Q: The target is a plasmid stabilization protein from Pasteurellaceae.

Target sequence: MPKAVRLTSKARSNIQEILQNVVEFTGWASSGEKLLREFQEQFDLIGFVPKAGKAGIIAGTREVFCRSYRIVYREYDEFVEITTILHSRRKYP

Starting minibinder: MELFVEENGNNVIAILSYQEDEDTYKSIILKVNVEKVGGEYIVLSVIKEEETITEKEIEEIRKKYEKTSDKKILKLFAEALKVAAAQ

A: The structures and binding effects here are model predictions, so experiments might show something different.

Q: Does the binder mutation K75→R weaken or strengthen binding to the target?

A: Neither; predicted binding is steady. K75, in the binder's second helix, rests against target E41. Arginine adds a salt bridge there but also meets the target's positive R37, so attraction and repulsion may cancel. K75 stays.

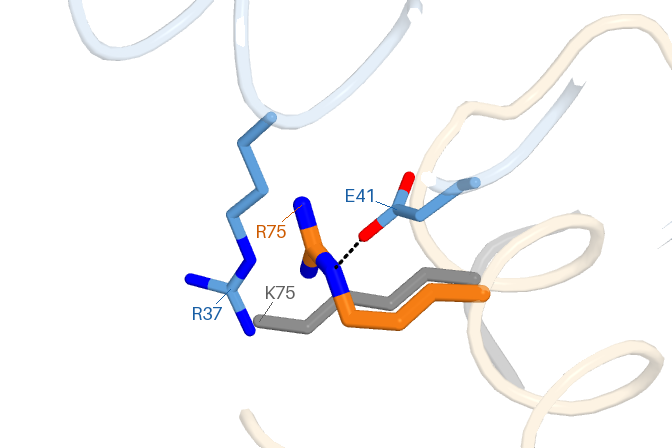
K75→R near target R37 and E41, with the old side chain gray, the new one orange and target residues blue. Here and below, any dashes link polar atoms that lie close in one sampled model; only those that persist from model to model count as bonds in the text.

Q: Does the binder bind the target better with K71→F?

A: Yes, better in the model. This helix lysine forms a salt bridge with target E38 but lies near the target's positive R67. Phenylalanine lies against both E38 and E41, and broader packing with less repulsion may outweigh the lost bridge. This becomes the running best.

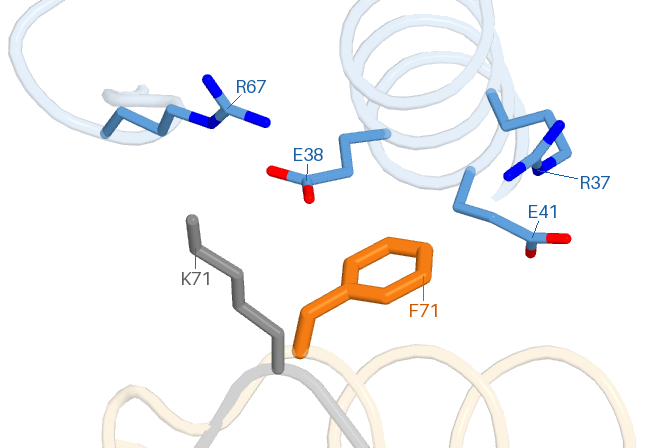
K71→F with target R37, E38, E41 and R67.

Q: Judge K75→R on this new background: does binding drop?

A: Yes, predicted binding drops. Arginine again bridges to target E41 and sits near R37's charge, but now without packing against R37, which may tip the balance.

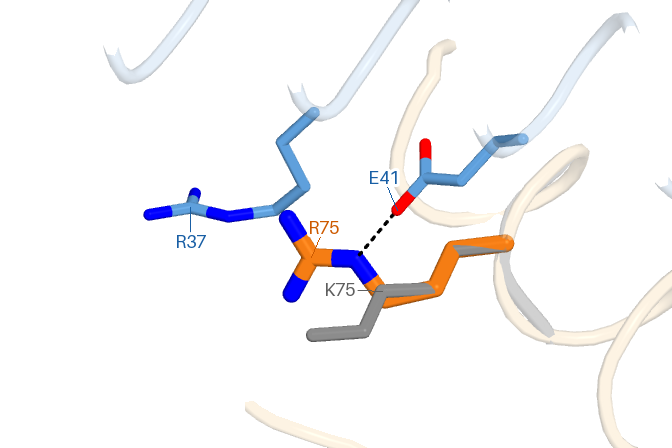
K75→R with target R37 and E41.

Q: Does Q19→F + F71→V weaken or strengthen binding?

A: It weakens predicted binding greatly. Binder position 19, in the second strand, only grazes target K51 and R62 with either side chain. Valine at 71 keeps target E38 but loses E41, probably through shorter reach. Either mutation could be responsible.

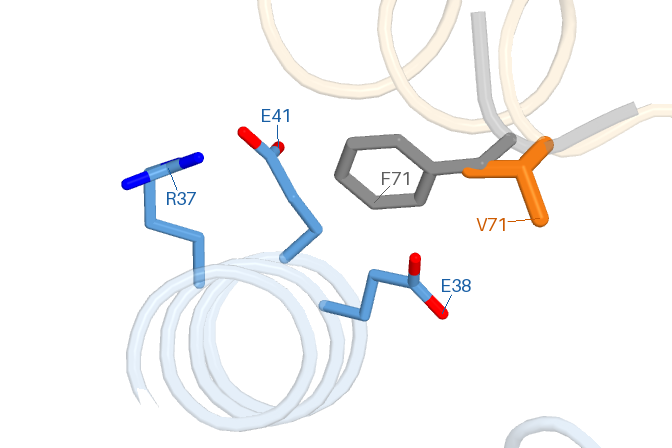
F71→V with target R37, E38 and E41.

Q: Does the binder bind better with K75→Y + L81→S?

A: No, it is predicted to be far worse. In the running best, K75 touches target E41 and L81 touches target F48. The variant cannot be placed reliably, so its contacts are unknown. Small, polar serine seems a poor partner for an aromatic ring, but its effect isn't isolated.

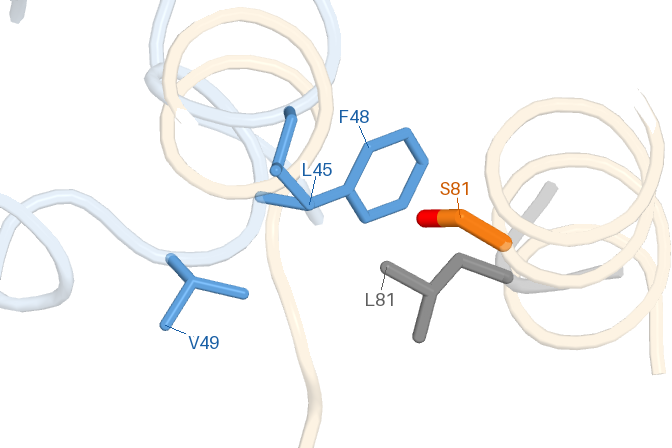
L81→S laid onto the earlier design's pose, with target L45, F48 and V49.

Q: Judge the F71→M variant: does binding drop?

A: No, it holds steady in the model. Methionine keeps target E38 and loses E41, which binder L74 now touches. That neighbor and methionine's long, flexible side chain may compensate for the ring. F71 stays.

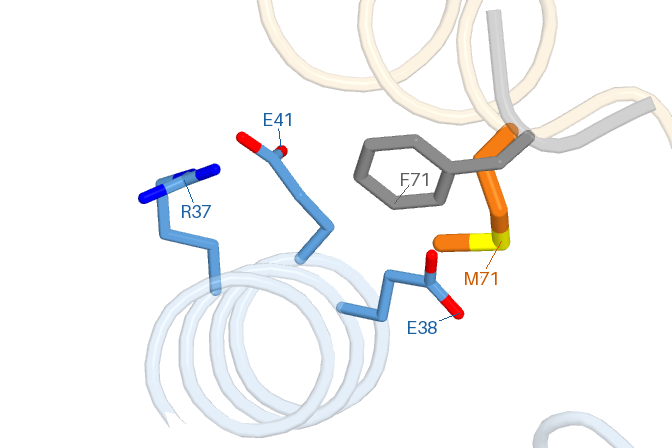
F71→M with target R37, E38 and E41.

Q: Does Y18→F weaken or strengthen binding?

A: It sharply weakens computed binding. Y18, in the binder's second strand, nestles against target V49, K51 and A52, whereas phenylalanine only brushes A52. The binder shifts, and its E20 loses both contact with target K51 and a backbone hydrogen bond to target R62. Only a hydroxyl is removed, which suggests that it helps seat this strand.

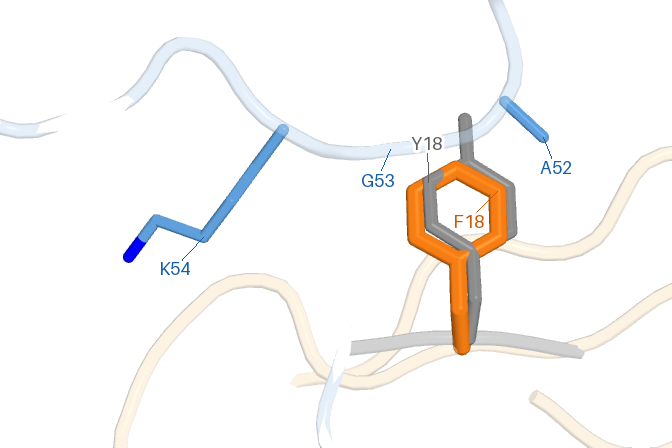
Y18→F with target A52, G53 and K54, the old binder laid onto the new pose.

Q: Does the binder bind better with L81→Y?

A: No, far worse by prediction. Leucine fits against target F48, while tyrosine leaves no dependable bound arrangement. Its rigid, polar-tipped ring may not suit the space.

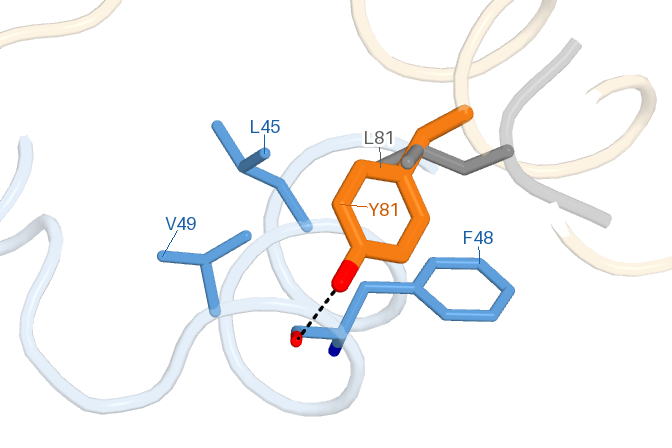
L81→Y with target L45, F48 and V49.

Q: Judge the F71→V + K82→S variant: does binding drop?

A: Yes, modelled binding drops steeply. Binder F71 covers target E38 and E41, while binder K82 leans on target F48 and forms a salt bridge with D44. Neither shorter replacement keeps a stable contact, and the binder moves, taking its Y18 off target V49 and K51. Both losses may contribute.

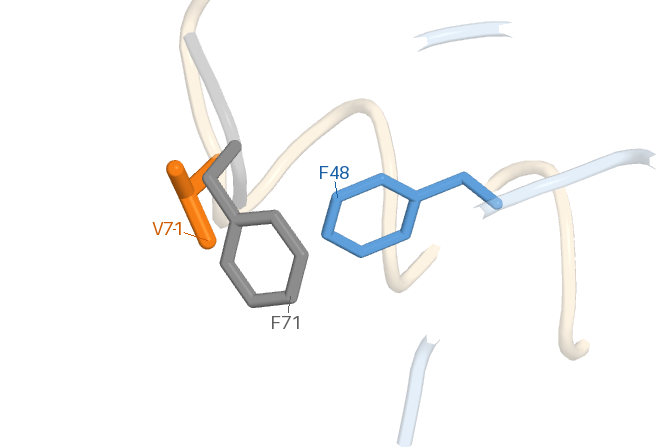
F71→V with target F48, the old binder laid onto the new pose.

Q: Does Q19→M + K75→R weaken or strengthen binding?

A: It is expected to weaken binding greatly. Beforehand, binder Q19 skims target K51 and R62, and binder K75 meets target E41. Afterward, the placement is too uncertain for contacts to explain the loss. K75→R alone is unfavorable on this background, and methionine may add to that.

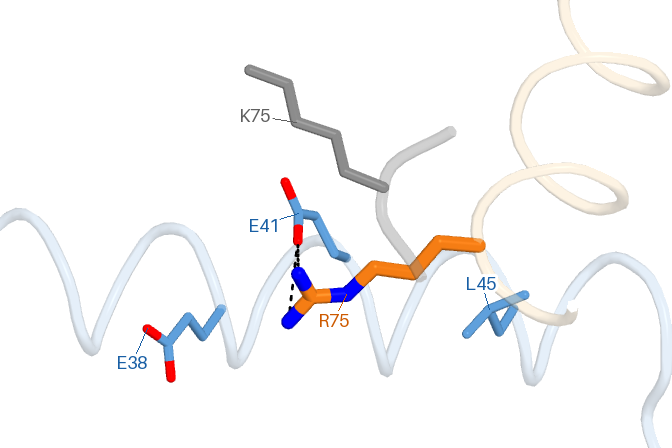
K75→R with target E38, E41 and L45.

Q: Does the binder bind better with S17→V + E79→D?

A: Yes, predicted binding is better, though the contacts don't show why. Binder position 17 has no lasting target contact either way, and 79 remains a negative charge near target E41. Valine generally suits strands and might steady this one, but neither mutation can be credited alone. Both join the running best.

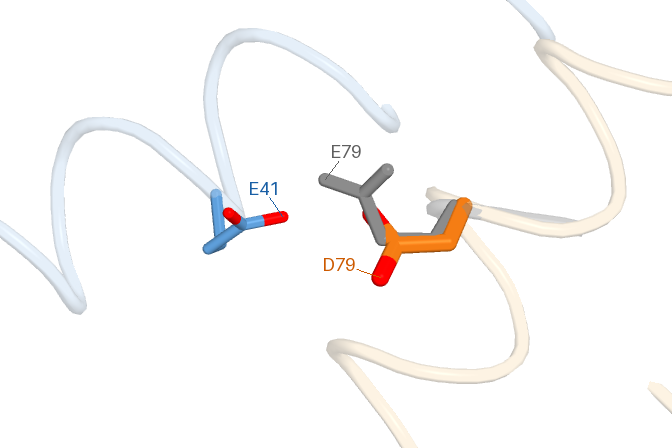
E79→D with target E41.

Q: Judge the M1→D variant: does binding drop?

A: Yes, it drops heavily in the model. The binder's first residue, in a loop, tucks against target L45 and A52. With aspartate, no convincing complex emerges, plausibly because a short, charged side chain suits that hydrophobic patch poorly.

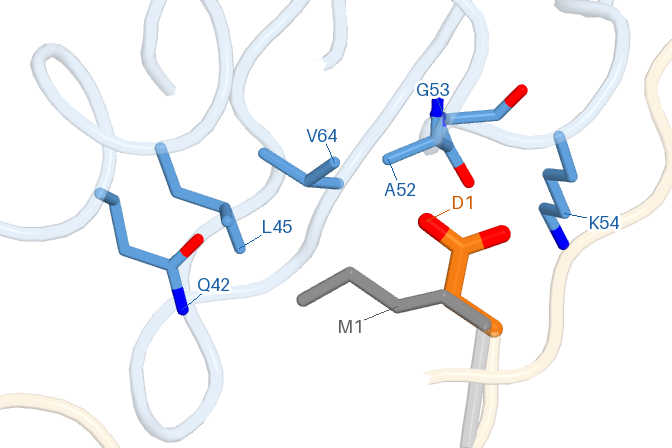
M1→D laid onto the earlier design's pose, with target residues including L45, A52 and V64.

Q: Does A78→V weaken or strengthen binding?

A: It strengthens predicted binding greatly. Alanine, in the binder's second helix, scarcely reaches target E41, while valine presses against target L45. Nearby, binder F71 gains target R37, and binder L74 and K75 pick up contacts with target E41. The two added methyl groups probably fill a gap and settle the helix. This is the new running best.

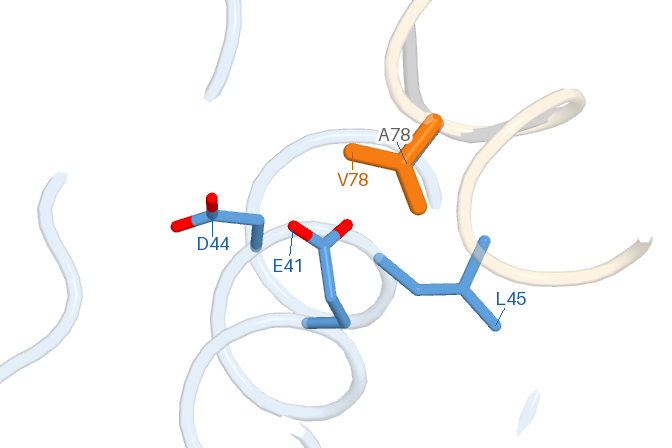
A78→V with target E41, D44 and L45.

Q: Does the binder bind better with M1→F + F77→V?

A: No, about the same in the model. Phenylalanine at 1 keeps methionine's contacts with target L45, A52 and V64, and its backbone gains a hydrogen bond to that of A52. Valine at 77 largely gives up target L45. Gain and loss may offset each other, and neither mutation is kept.

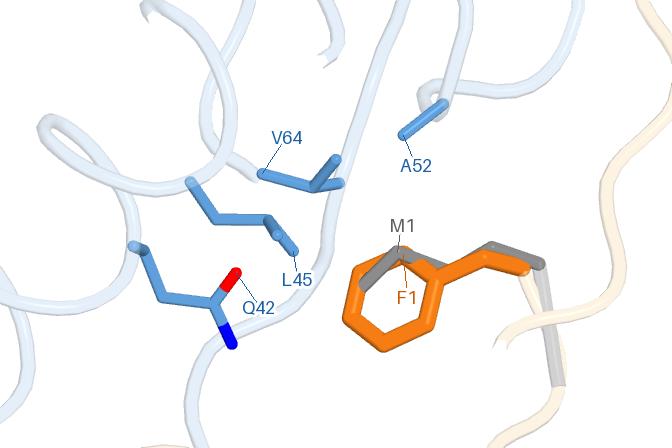
M1→F with target Q42, L45, A52 and V64.

Q: Judge the L81→M variant: does binding drop?

A: No, computed binding holds steady. Methionine meets target F48 as leucine does, probably because both are nonpolar and similar in size. L81 stays.

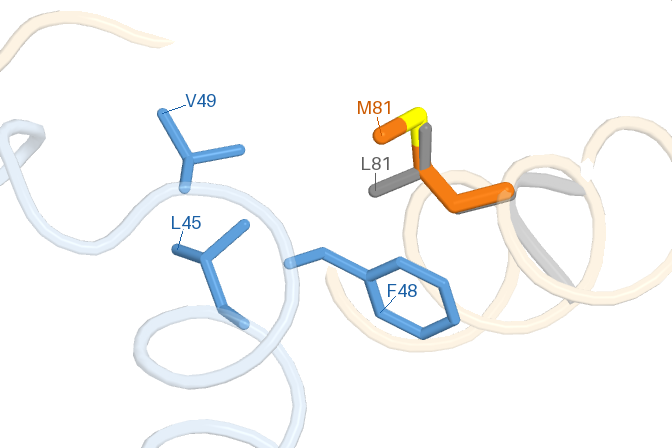
L81→M with target L45, F48 and V49.

Q: Does Q19→F + K75→Q weaken or strengthen binding?

A: It severely weakens predicted binding. Binder Q19 hardly touches the target, and binder K75 lies against target E41; the variant has no trustworthy placement. Losing a positive charge beside the glutamate could hurt, as could the ring at 19, but their effects can't be separated.

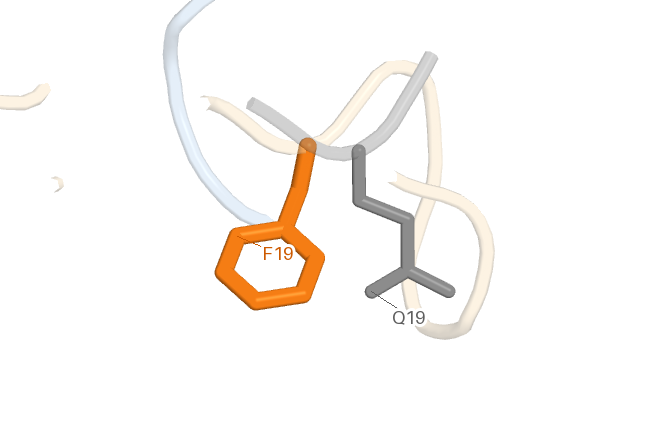
Q19→F laid onto the earlier design's pose, with no target residue close enough to draw.

Q: Which design is best overall?

A: The one carrying S17→V + K71→F + A78→V + E79→D. It is predicted to bind far better than the start, with a confidently modelled interface.

Final sequence: MELFVEENGNNVIAILVYQEDEDTYKSIILKVNVEKVGGEYIVLSVIKEEETITEKEIEEIRKKYEKTSDFKILKLFVDALKVAAAQ

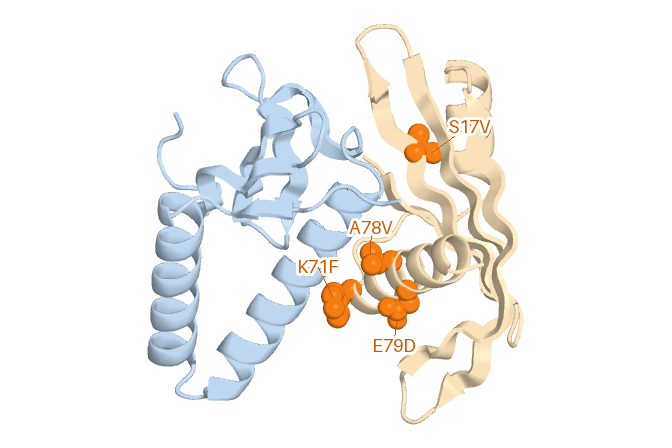
The final complex, with the target pale blue, the binder pale orange and side chains that differ from the start as orange spheres.

Q: What does this target want from a binder?

A: The predictions favor well-fitted nonpolar side chains along the target's helix: binder V78 and F77 against target L45, and leucine or methionine at 81 against target F48. At binder position 71, they favor phenylalanine or methionine, even beside acidic target E38. Lysines at binder positions 75 and 82 complement target E41 and D44.

Along the neighboring target stretch of V49, K51 and A52, they favor tyrosine at binder position 18, with binder L16 and I28 also covering V49 and binder E20 reaching target K51 and R62. A sizeable hydrophobic residue at binder position 1 suits target L45, A52 and V64.

In the binder, the predictions argue against aspartate at 1, phenylalanine at 18, tyrosine at 81, and arginine at 75 alongside F71. Valine at 71, serine at 81 or 82, tyrosine or glutamine at 75, and hydrophobic residues at 19 also look risky, though that evidence comes only from paired mutations.